# Contacts Between a Nanobody and a Bacterial Glutaredoxin

The target was a bacterial glutaredoxin, a small redox protein whose active site carries the motif C12-P13-Y14-C15. The binder was a nanobody, a single antibody domain that recognizes its target mainly through three loops, CDR1 to CDR3. Every structure and every outcome described here was computed, not measured. Residues are numbered sequentially along each chain.

Target sequence: MQPVTLYATATCPYCHRAEQLLAQKGVADVTLIRVDLDADARQRMVTVTGRRTVPQIFVGDTHVGGYDDLAALERAGKLDLLLAGA

Starting binder sequence: QVQLVESGGGSVQAGGSLRLSCAASGRTDSIGIMAWFRQAPGKERENVAVIRWEDGDAYYAESVKGRFTISRDNAKNTVYLQMNSLKPEDTAVYYCAAEDKRHNGDYGFDEYDYWGQGTQVTVSS

The starting design had a long CDR3 rich in charged and aromatic residues, but its modelled placement on the target was too uncertain to say which residues touched. It served as the first parent sequence.

## 1. F109S

F109 sat in the binder's CDR3. The mutation exchanged its large aromatic side chain for serine, which is small and polar. What F109 touched in the parent sequence could not be said.

The variant was predicted to be deleterious, and the parent sequence stayed in place. S109 had no dependable contacts either. The loss of a large hydrophobic side chain may have mattered, but no contact was available to confirm it.

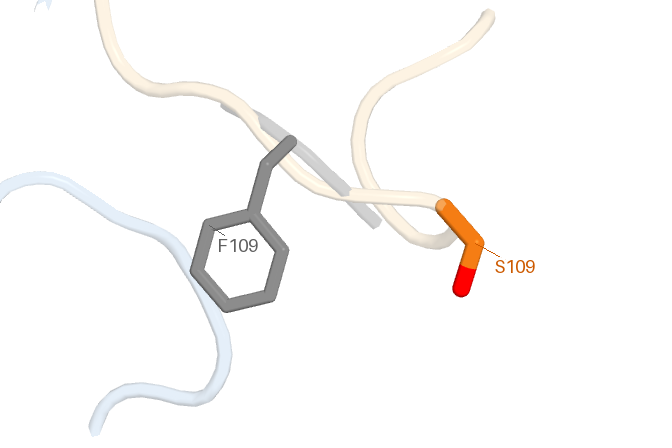
Close-up of F109S, old side chain gray and new one orange; target residues are blue in these views, but none lay close enough to be drawn. The close-ups each come from a single predicted structure, whose polar contacts are dashed; only those that persist from model to model count as bonds in the text.

## 2. R52Y and E111I

This variant changed R52 in CDR2 from a positive side chain to an aromatic one, and E111 in CDR3 from a negative side chain to a hydrophobic one. Neither had a trustworthy partner on the target beforehand.

It ranked worse than the parent sequence, which was retained. The new residues could not be placed reliably, so the contacts did not explain the result, and the two mutations could not be told apart.

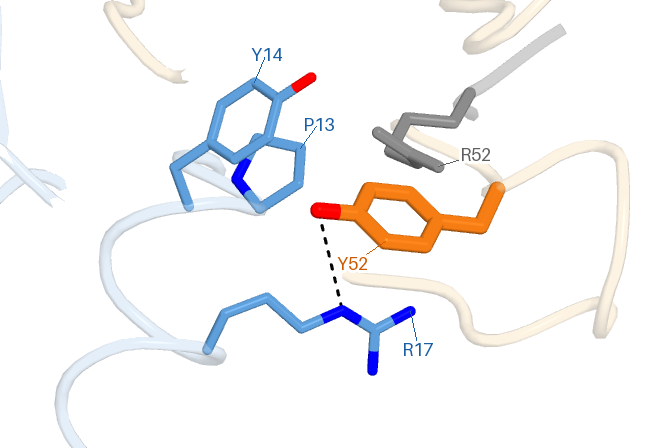
Close-up of R52Y with target residues P13, Y14 and R17.

## 3. D57N and Y59L

Both mutations fell in CDR2. D57N removed a negative charge while keeping a similar size, and Y59L replaced an aromatic ring with a smaller aliphatic chain. The contacts of D57 and Y59 were still unresolved.

The prediction was again deleterious, and neither mutation was kept. With no settled pose for the variant, the cause remained open. Losing the ring of Y59 was one possibility, but D57N had changed alongside it.

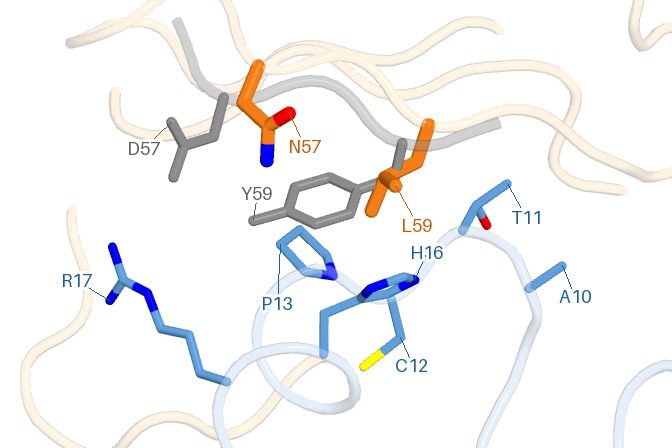
Close-up of D57N and Y59L with target residues A10, T11, C12, P13, H16 and R17.

## 4. G105D and D106G

Here two neighbors in CDR3 in effect traded places: G105 became aspartate and D106 became glycine. The loop kept its overall charge and composition, and the parent residues had no assignable contacts.

The variant was predicted to be roughly neutral, so the parent sequence did not change. The interface remained unresolved, and the structures gave no reason for the similar ranking.

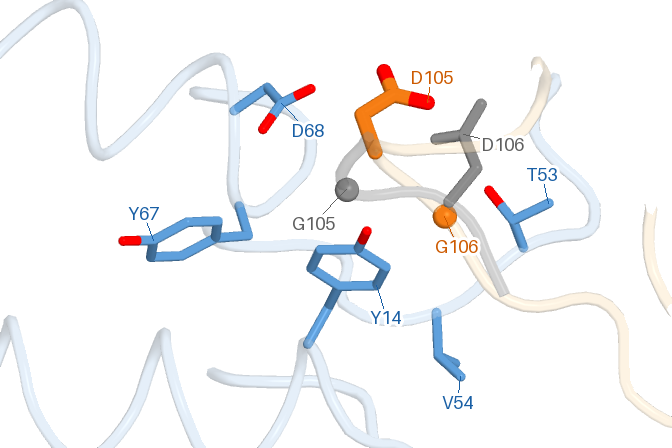
Close-up of G105D and D106G with target residues Y14, T53, V54, Y67 and D68.

## 5. D106T and Y107N

The next variant replaced D106 with threonine, which is uncharged and carries both a hydroxyl and a methyl group, and Y107 with the smaller, polar asparagine. Both lay in CDR3, and neither had a known contact.

This pair was predicted to be beneficial, and both mutations were carried forward. T106 now hydrogen-bonded to target T53 and lay against V54 and P55. N107 sat against C12 and shared a backbone-to-backbone hydrogen bond with V54. The less charged, less bulky pair probably suited this mixed polar and hydrophobic surface, though their shares of the gain were not separated.

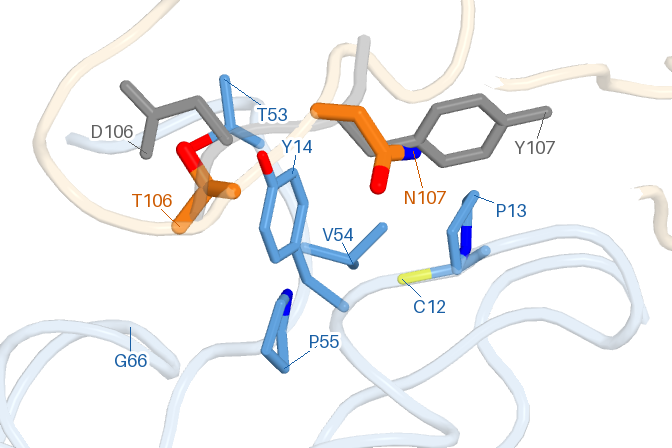
Close-up of D106T and Y107N with target residues C12, P13, Y14, T53, V54, P55 and G66.

## 6. G105N and F109Y

With the pose now defined, the old contacts could be read. The backbone of G105 hydrogen-bonded to the backbone of target Y67 and also to D68. F109 lay against T9, V35, D36 and R42. The mutations gave G105 a polar side chain and added a hydroxyl to the ring at 109.

The variant ranked far worse, and the parent sequence was kept. Its placement was no longer dependable. Added bulk at 105 may have disturbed the backbone contacts, but F109Y could have contributed as well.

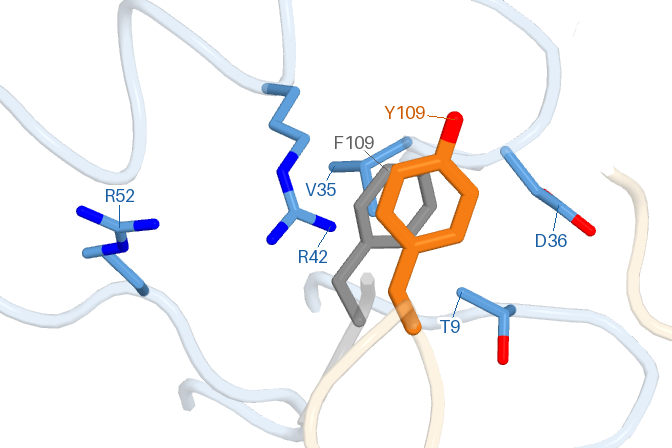
Close-up of F109Y with target residues T9, V35, D36, R42 and R52.

## 7. V50I and N104K

V50, in CDR2, rested on target T11 and P13. N104, in CDR3, shared a backbone-to-backbone hydrogen bond with D68. V50I added one methylene group, and N104K introduced a long, positively charged side chain.

A large deleterious effect was predicted, and neither mutation was adopted. The modelled contacts became unreliable. A lysine near the acidic D68 might have been expected to help, so simple charge did not explain the result.

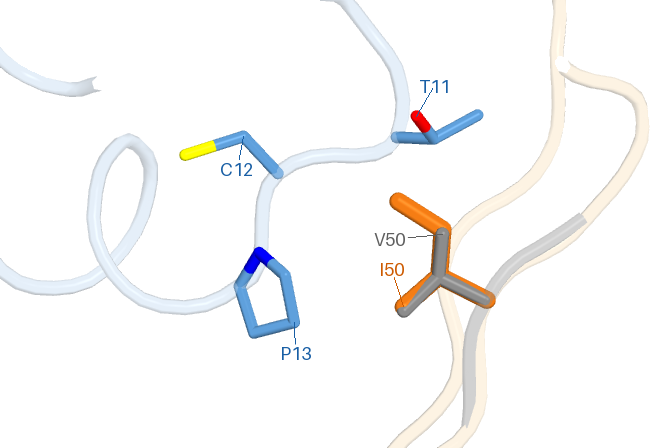
Close-up of V50I with target residues T11, C12 and P13.

## 8. R102S and G108Y

Both CDR3 residues made only light contact in the parent sequence: R102 with target T53, and G108 with R52 and T53. The mutations shortened R102 to a small polar residue and gave G108 a large aromatic side chain.

The outcome was predicted to be about neutral, and the parent sequence stood. S102 hydrogen-bonded to Y14 and lay against it, while Y108 covered R52 and T53. Binder E111 also formed a salt bridge with R42, but N104 lost its backbone bond with D68. The gains and the loss may have offset each other.

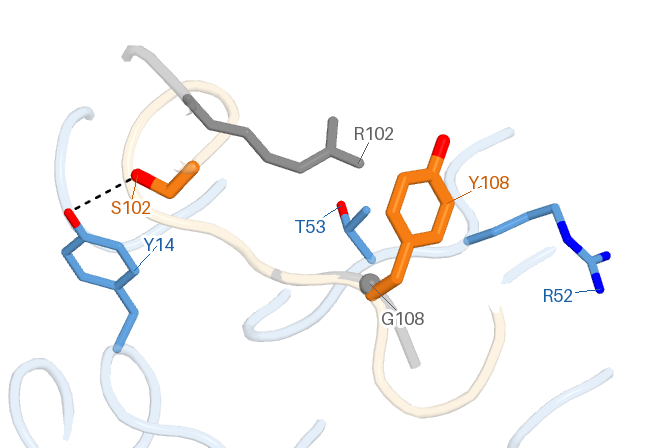
Close-up of R102S and G108Y with target residues Y14, R52 and T53.

## 9. R52E and F109L

In CDR2, binder R52 lay against P13 but close to target R17, which carries the same charge. In CDR3, F109 still covered T9, V35, D36 and R42. The mutations reversed the charge at 52 and put a smaller aliphatic side chain at 109.

The variant ranked better, and both mutations joined the parent sequence. E52 kept its contact with P13 and formed a salt bridge with R17, a plausible source of benefit. L109 had no lasting contact. N107 and I33 now reached Y14, and E111 reached T53, while D55 and D110 lost salt bridges and N104 lost its bond with D68. The two mutations were not tested apart.

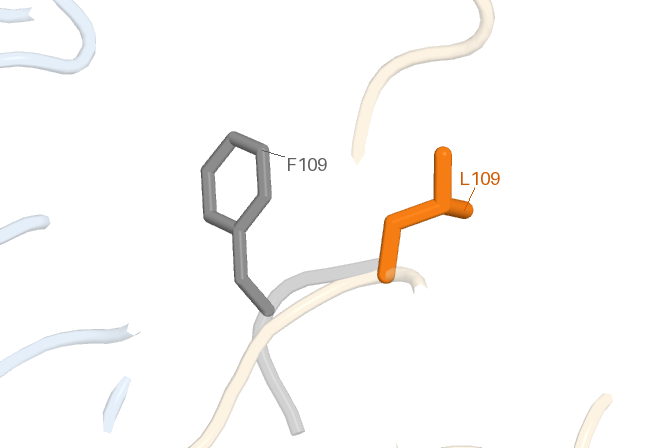
Close-up of F109L, with the old binder laid onto the new pose and no target residue near enough to be drawn.

## 10. N104D

This single mutation in CDR3 replaced a neutral amide with a negatively charged carboxylate of similar size. N104 had only grazed target D68.

It was predicted to be strongly beneficial and was carried forward. D104 itself made only light contact with G66, Y67, D68 and D69, and its charge gave no obvious advantage beside two aspartates. The clearer changes lay elsewhere: T106 settled against T53, N107 hydrogen-bonded to the backbone of Y14, and L109 reached R42. I33 and E111 each lost a contact. The benefit may have been indirect, through a better-seated loop.

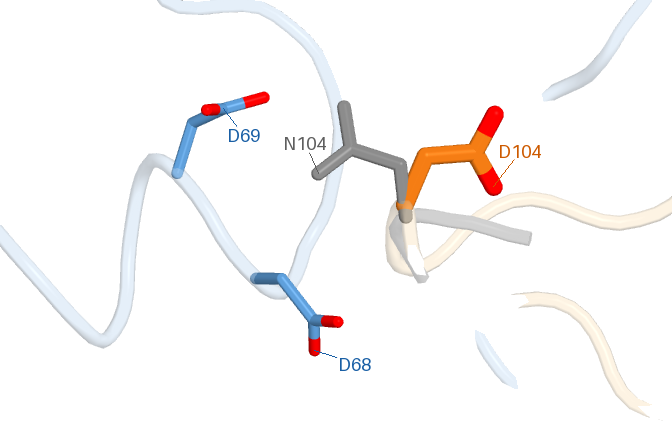
Close-up of N104D with target residues D68 and D69.

## 11. T106D

T106 hydrogen-bonded to target T53 and lay against T53, V54 and P55. The mutation returned this position to the aspartate of the starting design.

Alone, it ranked far worse, and threonine was retained. D106 kept the hydrogen bond and its contact with T53 but no longer covered V54 or P55, and N107 lost its contacts with Y14. A charged side chain was probably a poor match for the hydrophobic part of this patch.

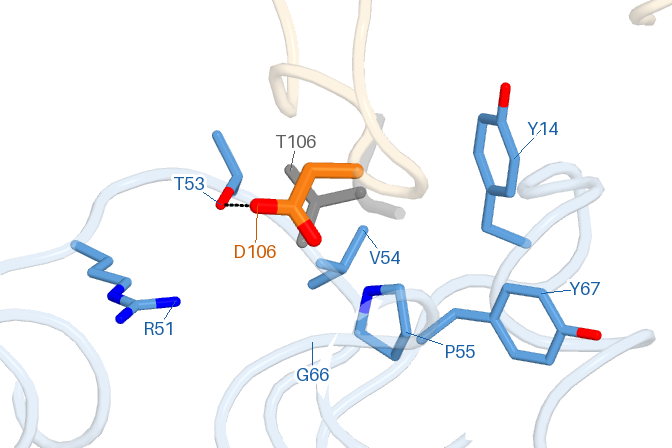
Close-up of T106D with target residues Y14, R51, T53, V54, P55, G66 and Y67.

## 12. L109Y

L109 lay against target R42, R52 and V54. The mutation put a larger aromatic ring with a polar hydroxyl in its place.

The prediction was strongly deleterious, and leucine stayed. Y109 touched T9, D36 and R42 instead, giving up R52 and V54. I33 gained P13, but N107 lost its hydrogen bond to the backbone of Y14. The larger, more polar side chain probably fitted less well beside V54.

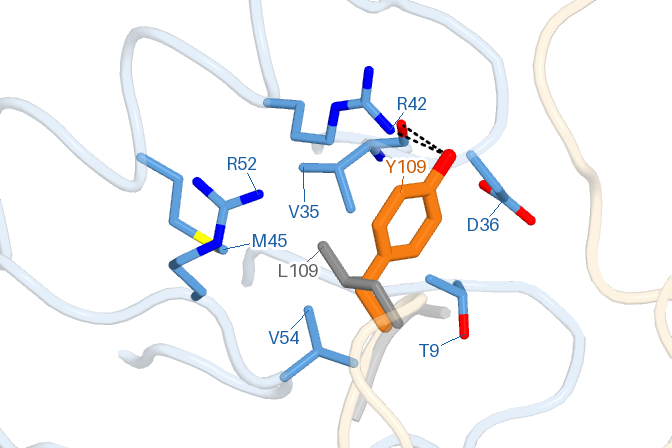
Close-up of L109Y with target residues T9, V35, D36, R42, M45, R52 and V54.

## 13. R102L and G105Y

R102 only brushed target Y14 and T53, while the backbone of G105 held its hydrogen bonds to Y67 and D68. The mutations made R102 hydrophobic and gave G105 a bulky aromatic side chain.

The pair ranked far worse, and the parent sequence was unchanged. Y105 covered C12, P13 and V54, but the backbone bonds at 105 disappeared, as did the hydrogen bond from T106 to T53 and its contacts with V54 and P55. L102 touched nothing steadily. The bulk at 105 may have displaced its neighbors, though R102L was present too.

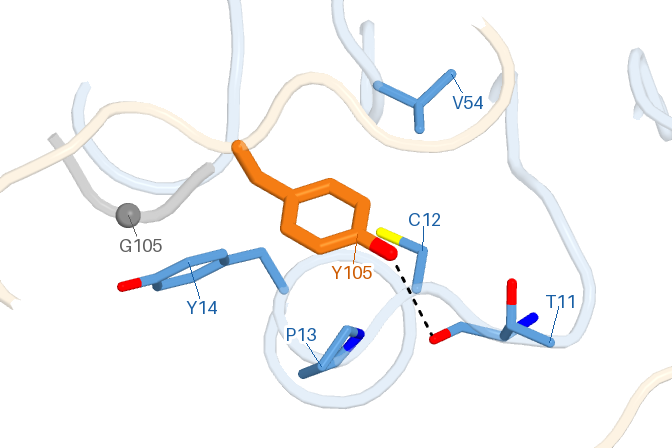
Close-up of G105Y, with the old binder laid onto the new pose and target residues T11, C12, P13, Y14 and V54.

## 14. V50I and L109I

V50 rested on target T11 and P13, and L109 on R42, R52 and V54. Both mutations introduced isoleucine, slightly enlarging position 50 and changing only the branching at 109.

This variant was predicted to be far worse, and neither mutation was kept. I50 preserved both contacts of V50, whereas I109 lost all those of L109, and N107 lost its bond to Y14. The changed shape at 109 was the likelier cause, but the pair was not separated.

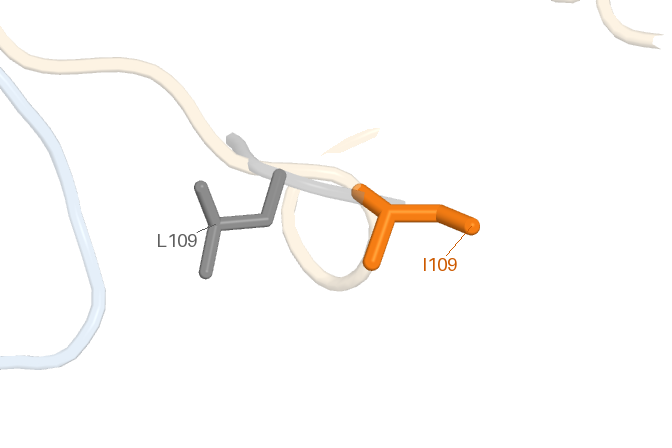
Close-up of L109I, with the old binder laid onto the new pose and no target residue near enough to be drawn.

## 15. T106A

This mutation removed the hydroxyl and a methyl group from T106, the residue bonded to target T53 and resting on T53, V54 and P55.

On its own it was predicted to be highly deleterious, and threonine remained. A106 only skimmed Y14, T53, V54 and P55, and the bond from N107 to the backbone of Y14 was lost. Alanine was probably too small, and it could not replace the side-chain hydrogen bond.

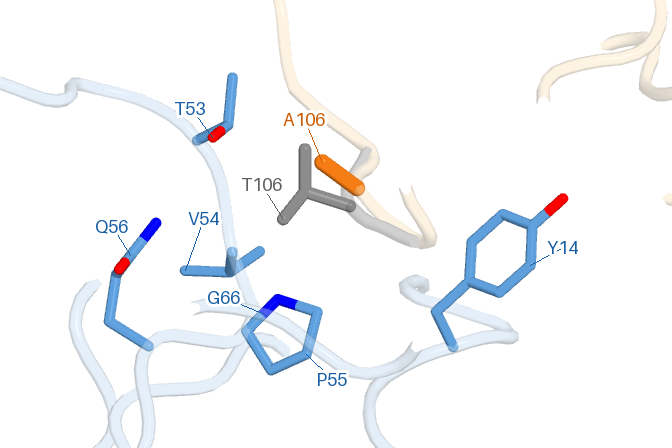
Close-up of T106A with target residues Y14, T53, V54, P55, Q56 and G66.

## 16. I33Y and G105H

I33, in CDR1, made slight contact with target P13, and G105 held its backbone bonds to Y67 and D68. Both mutations introduced larger, ring-bearing side chains.

The variant ranked far worse and was not carried forward. Y33 lay against P13 and Y14, and H105 bonded to Y14 and rested on it. The whole pose shifted, however, and T106 lost its hydrogen bond to T53 and its contacts with T53 and V54. The new contacts apparently did not repay those losses, and neither mutation could be blamed alone.

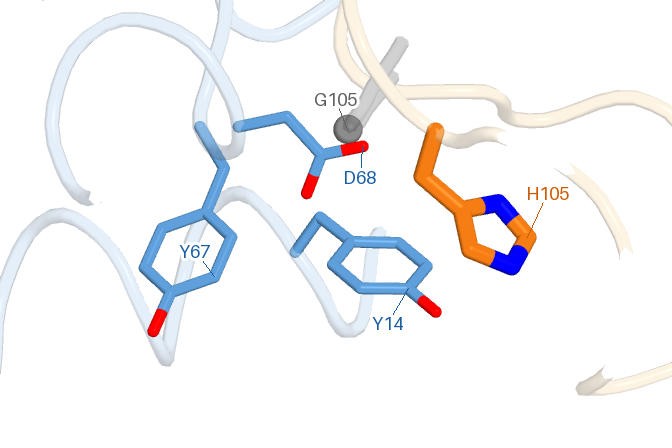
Close-up of G105H with target residues Y14, Y67 and D68.

## 17. D104V and T106P

D104 lightly touched target G66, Y67, D68 and D69, while T106 kept its hydrogen bond to T53 and its cover of T53, V54 and P55. The mutations replaced a charged residue with a hydrophobic one and threonine with proline.

A large deleterious effect was predicted, and the parent sequence remained. V104 only grazed D68, and P106 had no steady contact. The pose shifted, costing G105 its bond with Y67 and N107 its contacts with C12 and Y14. Proline lacks the hydroxyl of threonine, which may have contributed, but D104V changed at the same time.

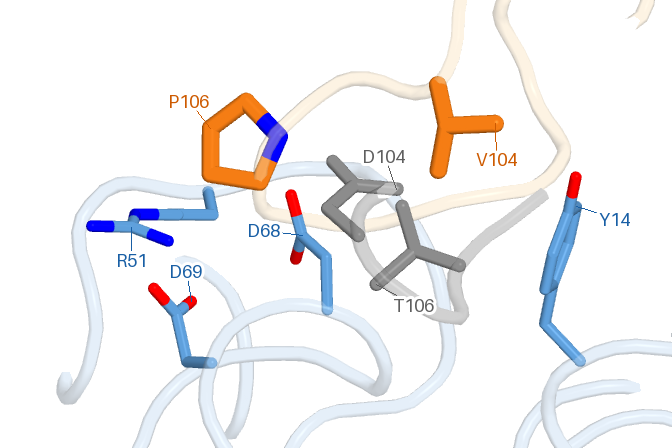
Close-up of D104V and T106P, with the old binder laid onto the new pose and target residues Y14, R51, D68 and D69.

## The Final Design

The best sequence was the one reached with N104D. It carried R52E, N104D, D106T, Y107N and F109L, and was predicted to rank far better than the starting design.

Final binder sequence: QVQLVESGGGSVQAGGSLRLSCAASGRTDSIGIMAWFRQAPGKERENVAVIEWEDGDAYYAESVKGRFTISRDNAKNTVYLQMNSLKPEDTAVYYCAAEDKRHDGTNGLDEYDYWGQGTQVTVSS

Its modelled interface was well defined. Besides the CDR3 contacts already described, V50 and Y59 lay against target T11 and P13, with Y59 also reaching H16. E52 paired with R17, E62 formed a salt bridge with R34, and N47 hydrogen-bonded to T11.

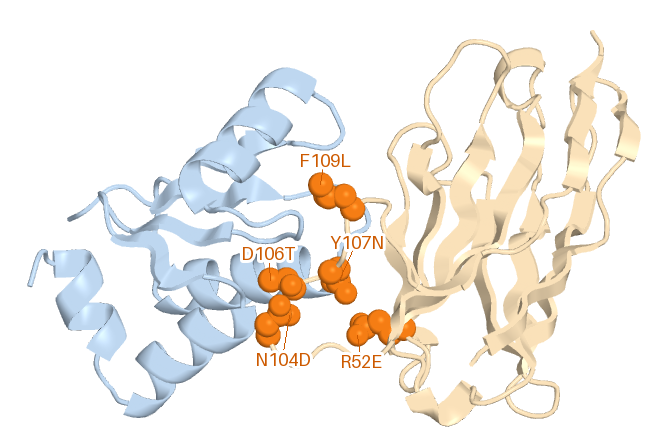
The whole final complex, target pale blue and binder pale orange, with the side chains that differ from the start shown as orange spheres.

## What This Target Wanted from a Binder

The predictions favored a CDR3 that fitted closely around C12, Y14 and the T53-V54-P55 stretch. Position 106 gave the clearest lesson: threonine offered a hydrogen bond and modest hydrophobic cover together, and aspartate and alanine each failed as single changes. Asparagine at 107 suited C12 and Y14, although it was tested only alongside D106T.

Position 109 favored leucine. Tyrosine failed there alone, and isoleucine failed in company with V50I. At 105, glycine was the safest choice once the pose was defined, since its backbone met Y67 and D68; asparagine, tyrosine and histidine all ranked far worse, though always with a second mutation. Aspartate at 104 was strongly favored on its own, for reasons the contacts left unclear.

In CDR2, a negative side chain at 52 suited target R17, with the doubt that R52E arrived together with F109L. Valine at 50 and tyrosine at 59 covered T11 and P13, and no replacement tried at either position was favored, though none was tested alone. The predictions advised against adding bulk at 105, placing charge against V54 and P55, or trading the T106 contacts for new aromatic ones nearby.